Client: I have a nanobody designed against the ribonuclease P protein component from Atribacterota. How does it sit?

Target: MMETLTRERDFARIFEEGKRIGIGPLRLFFYRREMGPVRVCFVGRSKKAVCRNRIRRRLREAFRVHYYPIWKDQPFDLVFVGDEGIASVEFPLLVRWMGELLGRVEQDG

Starting binder: DVQLVESGGGLVQPGGSLRLSCVASGFRVKFHVTGWVRQAPGKGLEWVSDIVGAGFTDYADSVKGRFAISRDNAKNTLYLQMNRLKPEDTAVYYCARHSVLLEWDLYRLLPIAGQGTQVTVSS

The predicted pose of the binder on its target:
Amino acid sequence: MMETLTRERDFARIFEEGKRIGIGPLRLFFYRREMGPVRVCFVGRSKKAVCRNRIRRRLREAFRVHYYPIWKDQPFDLVFVGDEGIASVEFPLLVRWMGELLGRVEQDG
Amino acid sequence: DVQLVESGGGLVQPGGSLRLSCVASGFRVKFHVTGWVRQAPGKGLEWVSDIVGAGFTDYADSVKGRFAISRDNAKNTLYLQMNRLKPEDTAVYYCARHSVLLEWDLYRLLPIAGQGTQVTVSS
């Protein structure tokens, strides 16, 4: 249902031409396109594969449930990057951090 | 420019109810962390409630079960339904939007708030 970023060219554009913001162990890289639906990618940073997968799942679920319904038609490429703290943080706090970053994207984008 | 205008305060007896409104302009409430804070006489600011995303809400322990936050995205308006009011709920209530400073690794919440609306709970 959510469109994902898969092309190397799209990631390069986001990191080279886009913007970067953060709150706690959560970072968000974003790039505004002219049109089209939101595209997302979720990245977990940890030496342990199990932890990386948990981080990705928690980030995906927070966005899918709480933000995708209002962001689906917004023309942004979004890369959410979570450090190990994302694996253990209270889920309501994760949802709140994500909302604060996304509010800034809307304001600046 | 960003503005938040609160209304709906007043004098009520203990056990009574009030509904506060906050009309926002200069930004769209559905995309931001918004909510209510209050300041009782001689006290600092106390967080009351937030609404985020597609409708996720959270409340301070002191108001859970009695207050309900909501919003109407088409009217760009937040509401706070306050039930079973107590004298300790007496305060100026501010509608607020959280702002994050957009710097790499920099974290700071700067609430943007209106002028407030007085709620007085007294016999």

Consultant: The structures are computed, not measured, so every binding effect is a prediction too. Numbering is sequential along each chain, not an antibody scheme.

The binder lies mainly across helices. Its F31 rests against target W71, Q74 and E106, and its A54 makes a backbone-to-backbone hydrogen bond with target H66. Binder F56 covers target H66, P92 and V95. Binder H32 hydrogen-bonds to target E106, and binder D50 forms a salt bridge with target R96. Each step changes the best binder so far, the incumbent, and is compared with it.

Client: Binder D58 has no steady contact, while L109 rests on target E100. Does D58->Y + L109->R make a better or a worse binder?

Consultant: A better one, by prediction, and it becomes the incumbent. Y58 lies against target P92 and hydrogen-bonds to its backbone. R109 finds no lasting partner here, and binder H98 loses its hydrogen bond to target E100. An aromatic ring against proline plausibly helps, but the two changes share the credit.

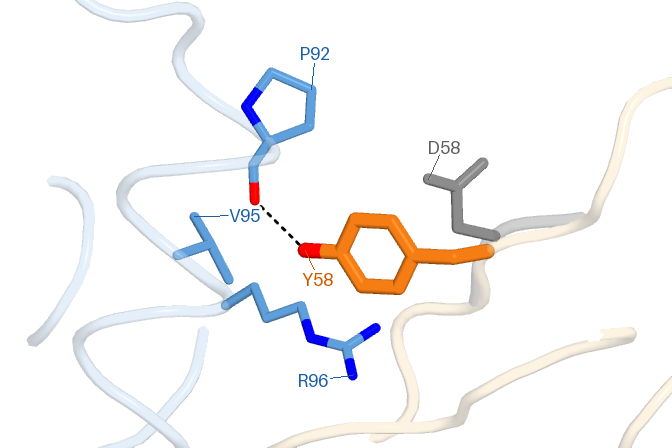
D58->Y, with the old side chain gray, the new one orange and target P92, V95 and R96 blue. Dashes in these pictures mark polar contacts in a single prediction; the text goes by what most predictions agree on, which may be fewer bonds.

Client: Binder D105 has no regular partner on the target. Does the D105->G variant bind more tightly or more loosely than the incumbent?

Consultant: More tightly, as modelled, so it carries forward. G105 has no partner either, and the contacts don't explain the gain. Removing a charge or freeing the loop might help.

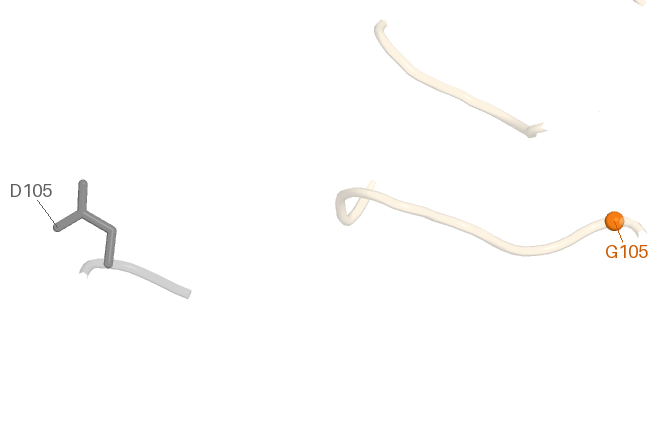
D105->G, with the old binder laid onto the new pose and no target residue close enough to draw.

Client: In this incumbent, neither L102 nor E103 holds onto the target. Will L102->W + E103->F let the binder engage more strongly?

Consultant: No, less strongly in the prediction, and the incumbent stays. F103 meets target R96, while W102 finds nothing steady. Binder V100 also reaches target R96, and binder W104 reaches target L93. The cause of the loss is unclear, but added contacts need not mean improvement.

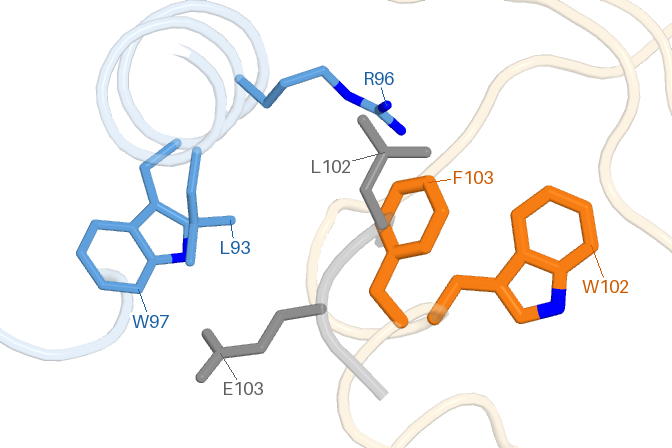
L102->W + E103->F, with target L93, R96 and W97.

Client: Binder K30 leans on target I70, and F31 now nestles among target I70, W71, Q74 and E106. In what direction, if any, does K30->N + F31->M move binding?

Consultant: Sharply downward in the prediction, so both are dropped. No reliable binding arrangement emerges, leaving no new contacts to read. Losing the aromatic ring may be responsible, though this pair cannot separate the two effects.

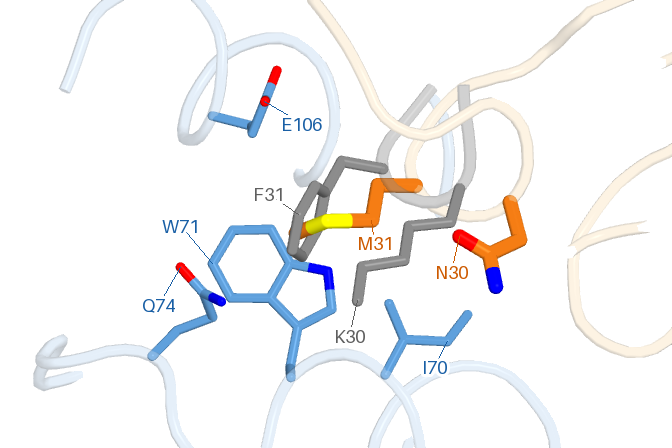
K30->N + F31->M, with target I70, W71, Q74 and E106.

Client: Does F31->Q alone, replacing the ring against those same target residues, make the binder better or worse?

Consultant: Far worse, as computed, and F31 stays. The binder cannot be placed with confidence. Since this is a single change, the loss belongs to position 31: a flexible, polar amide probably cannot replace a flat hydrophobic face against target I70 and W71.

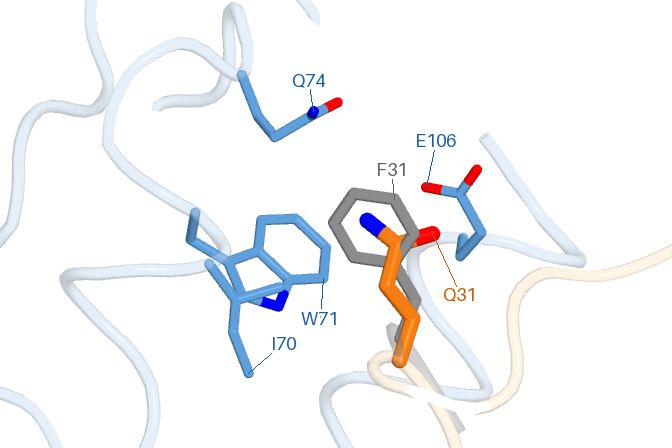
F31->Q, with target I70, W71, Q74 and E106.

Client: Binder G53 just grazes target H66, Y67 and I70. Is binding tighter or looser with G53->Q?

Consultant: Much looser, by prediction, with no dependable placement, so glycine remains. The binder's backbone seems to run so close to this helix that a glutamine has no room. Light contact does not mean a position is free to change.

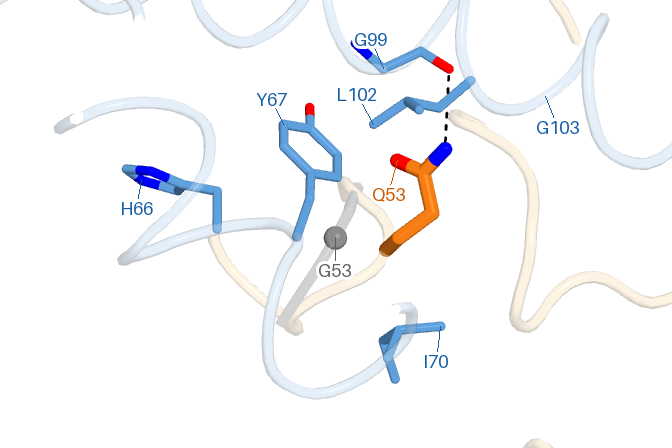
G53->Q, with target residues including H66, Y67 and I70.

Client: Binder W104 and L110 currently lack stable contacts. Will W104->G + L110->E strengthen engagement?

Consultant: Yes, stronger binding is expected, and this becomes the incumbent. G104 has no steady partner, and E110 only brushes target Q107. Elsewhere, binder H98 gains a hydrogen bond to target R96 and binder Y107 meets target I23, while binder R97 loses its hydrogen bond to target Q107. The benefit may come from the long loop resettling, through either change or both.

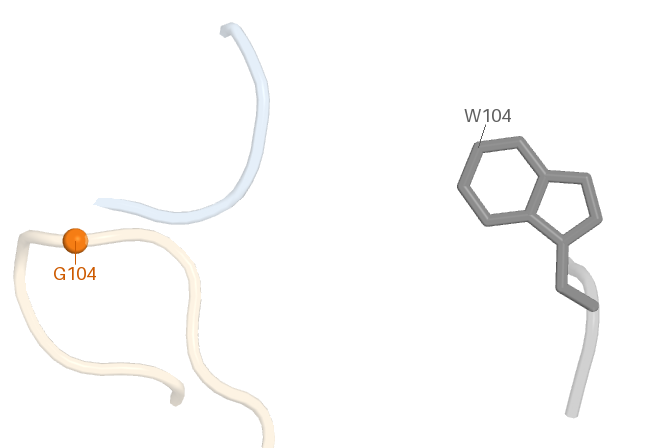
W104->G, with the old binder laid onto the new pose and no target residue near enough to draw.

Client: Binder K30 still touches target I70, and E103 has no settled contact. Which way, if any, does K30->I + E103->D move binding?

Consultant: Downward, as modelled, so neither is kept. I30 still touches target I70, and D103 skims target R20 and I21. However, binder R28 loses its salt bridge with target E106, and binder A54 leaves target P69. Those indirect losses may account for the decline.

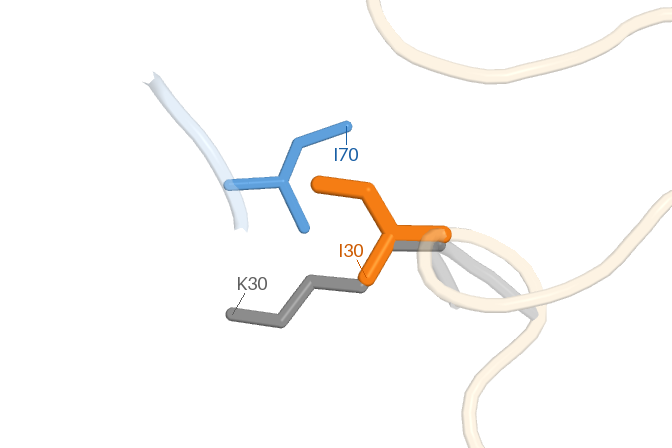
K30->I, with target I70.

Client: Binder V100 sits against target E100, L101 and R104, while the binder's own L101 has no steady partner. Is V100->I + L101->E better or worse?

Consultant: Neither; predicted binding stays comparable, and the incumbent stands. I100 keeps those neighbours and adds a backbone hydrogen bond to target R104, which E101 only grazes. Binder A54 loses contact with target P69. The patch seems to accept a slightly larger branched side chain, with no net gain for this pair.

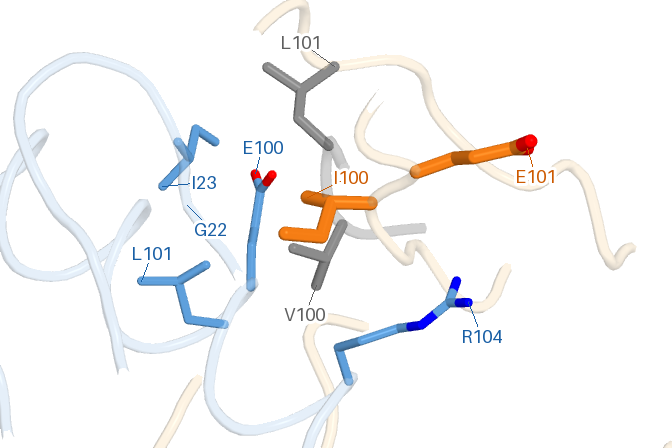
V100->I + L101->E, with target residues including E100, L101 and R104.

Client: Binder F31 occupies its patch by target I70 and W71, while A54 bonds to the backbone of target H66 and touches P69. Does F31->Y + A54->P bind more tightly or more loosely?

Consultant: Far more loosely in the prediction, so it is set aside. Y31 keeps most of the packing and hydrogen-bonds to target Q74. P54 still touches target H66, but the backbone bond is gone. The binder shifts, pulling F56 off target P92 and V95 and breaking Y58's bond to P92. Proline lacks a backbone NH to donate, which makes it a suspect, though the tyrosine may contribute.

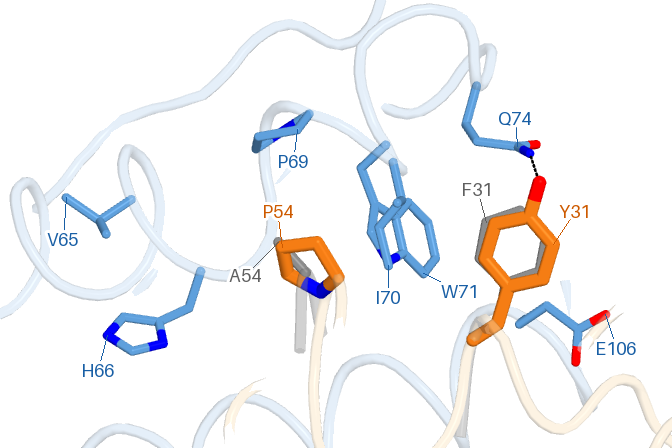
F31->Y + A54->P, with target residues including H66, P69, W71 and Q74.

Client: Binder Y107 lies on target I23 and E100, with F31 in its usual patch. Will F31->V + Y107->H engage the target more strongly?

Consultant: No, far less strongly, as computed, and the incumbent holds. There is no trustworthy arrangement to inspect. Valine is probably too short to cover the ring's patch, although the histidine's part is unresolved.

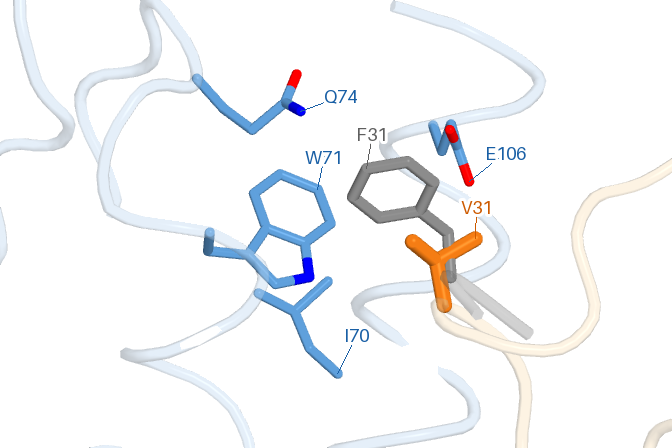
F31->V, with target I70, W71, Q74 and E106.

Client: Binder H32 touches target G103 and hydrogen-bonds to E106, while binder A54 adjoins target H66 and P69. Where does H32->Q + A54->F take binding?

Consultant: Downward, by prediction, so both are left behind. Q32 hydrogen-bonds to target E106, Q107 and the G103 backbone, and F54 preserves alanine's contacts. Binder V33 gains contact with target R96, but binder H98 loses its bond there and binder V100 leaves target E100. Perhaps accommodating the pair disturbs the fit elsewhere.

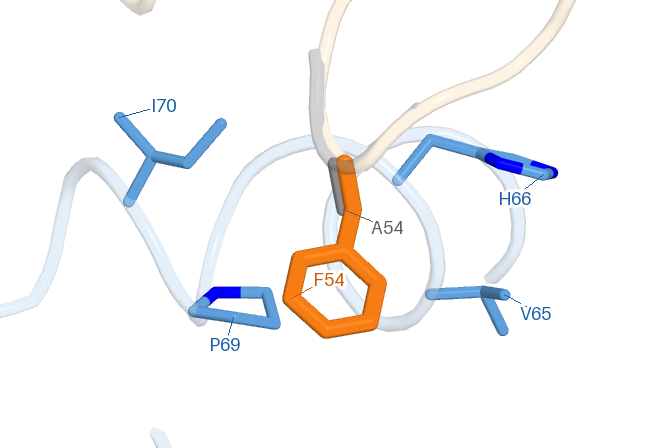
A54->F, with target V65, H66, P69 and I70.

Client: F31->H swaps the ring beside target I70, W71, Q74 and E106 for another ring. A better binder or a worse one?

Consultant: A far worse one, as modelled, with no convincing placement, so F31 remains. Histidine is smaller and more polar, which suggests that being aromatic is not enough here.

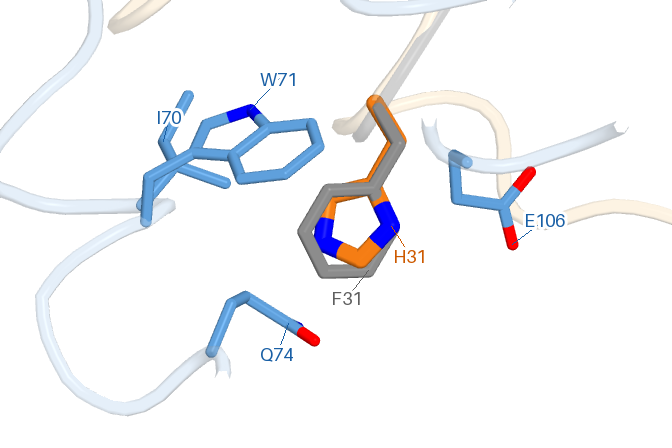
F31->H, with target I70, W71, Q74 and E106.

Client: Binder P111 makes no sustained contact. Does P111->F bind more tightly or more loosely?

Consultant: More tightly, by prediction, making it the incumbent. F111 has no steady contact itself. Binder S99 gains hydrogen bonds to target R104 and Q107, and binder H32 meets Q107, while binder H98 loses its bond to target R96. Replacing the rigid proline may let the loop present its other residues better.

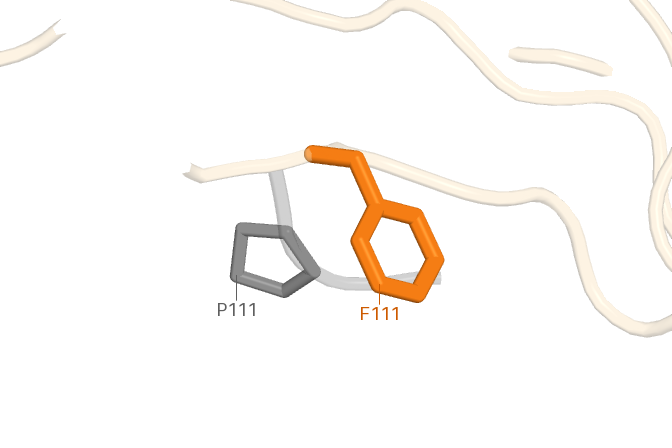
P111->F, with the old binder laid onto the new pose and no target residue close enough to show.

Client: Binder Y107 now rests on target I21 and G22 and hydrogen-bonds to the R20 backbone. Will Y107->W strengthen engagement?

Consultant: No, it is expected to bind about as strongly, and tyrosine stays. W107 keeps the packing without the hydrogen bond. Binder V100 trades packing against target E100 for R104, and binder S99 loses its bond to R104. Either large ring seems able to cover this strand.

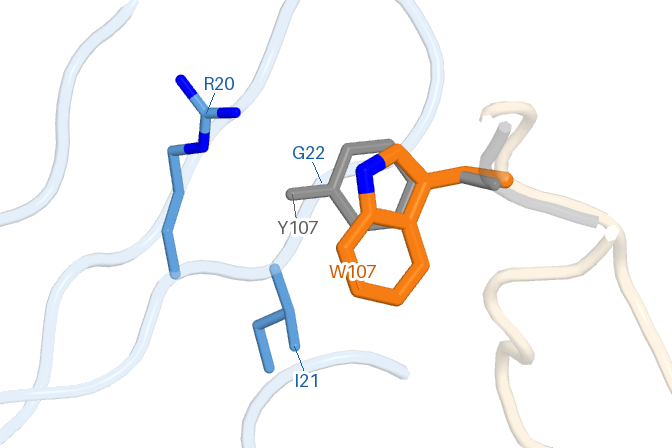
Y107->W, with target R20, I21 and G22.

Client: Binder V33 lies against target G99 and E100, and binder F31 against target I70, W71, Q74 and E106. In what direction, if any, does F31->L + V33->Y move binding?

Consultant: Steeply downward in the prediction, so neither is adopted. L31 touches the same residues as phenylalanine, and Y33 lies on target R96 and G99. Despite some new contacts, binder H32 loses its hydrogen bond to target E106, and binder V52 and A54 lose packing against target Y67 and H66, respectively. Leucine may fill the patch less well, or the bulky tyrosine may lever its neighbours away.

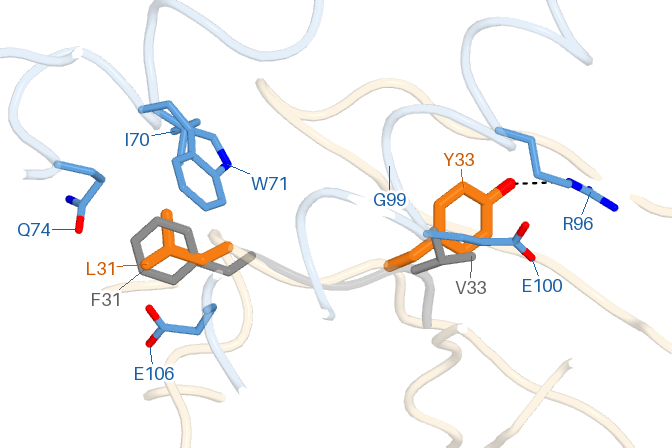
F31->L + V33->Y, with target residues including I70, W71, R96 and G99.

Client: Which design ranks best overall?

Consultant: The one carrying D58->Y + W104->G + D105->G + L109->R + L110->E + P111->F. It is predicted to bind far better than the start, with a confidently modelled interface.

Best binder: DVQLVESGGGLVQPGGSLRLSCVASGFRVKFHVTGWVRQAPGKGLEWVSDIVGAGFTYYADSVKGRFAISRDNAKNTLYLQMNRLKPEDTAVYYCARHSVLLEGGLYRREFIAGQGTQVTVSS

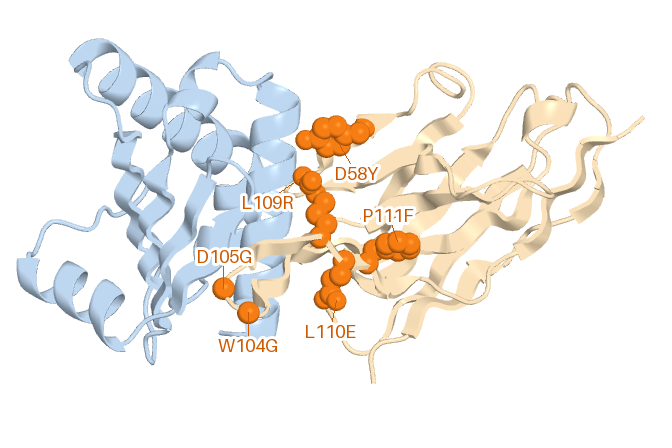
The whole final complex, with the target pale blue, the binder pale orange and side chains that differ from the start as orange spheres.

Client: What does this target want from a binder?

Consultant: The predictions favor phenylalanine at binder position 31, against target I70 and W71; every variant replacing it, alone or in a pair, fares far worse. They favor small G53 and A54 beside target H66, with the backbone hydrogen bond intact, and aromatic F56 and Y58 around target P92. Binder position 100 suits a branched hydrophobic residue, and 107 takes tyrosine or tryptophan.

The favored design also pairs charges: binder R28 with target E106, D50 with target R96, R109 with target E100, and E110 with target R104. Its long loop carries G104, G105 and F111, whose effects appear indirect. The predictions argue against polar replacements for F31 and against bulk at 53. On the weaker evidence of paired changes, they also discourage proline at 54, a large ring at 33 and added aromatics at 102 and 103.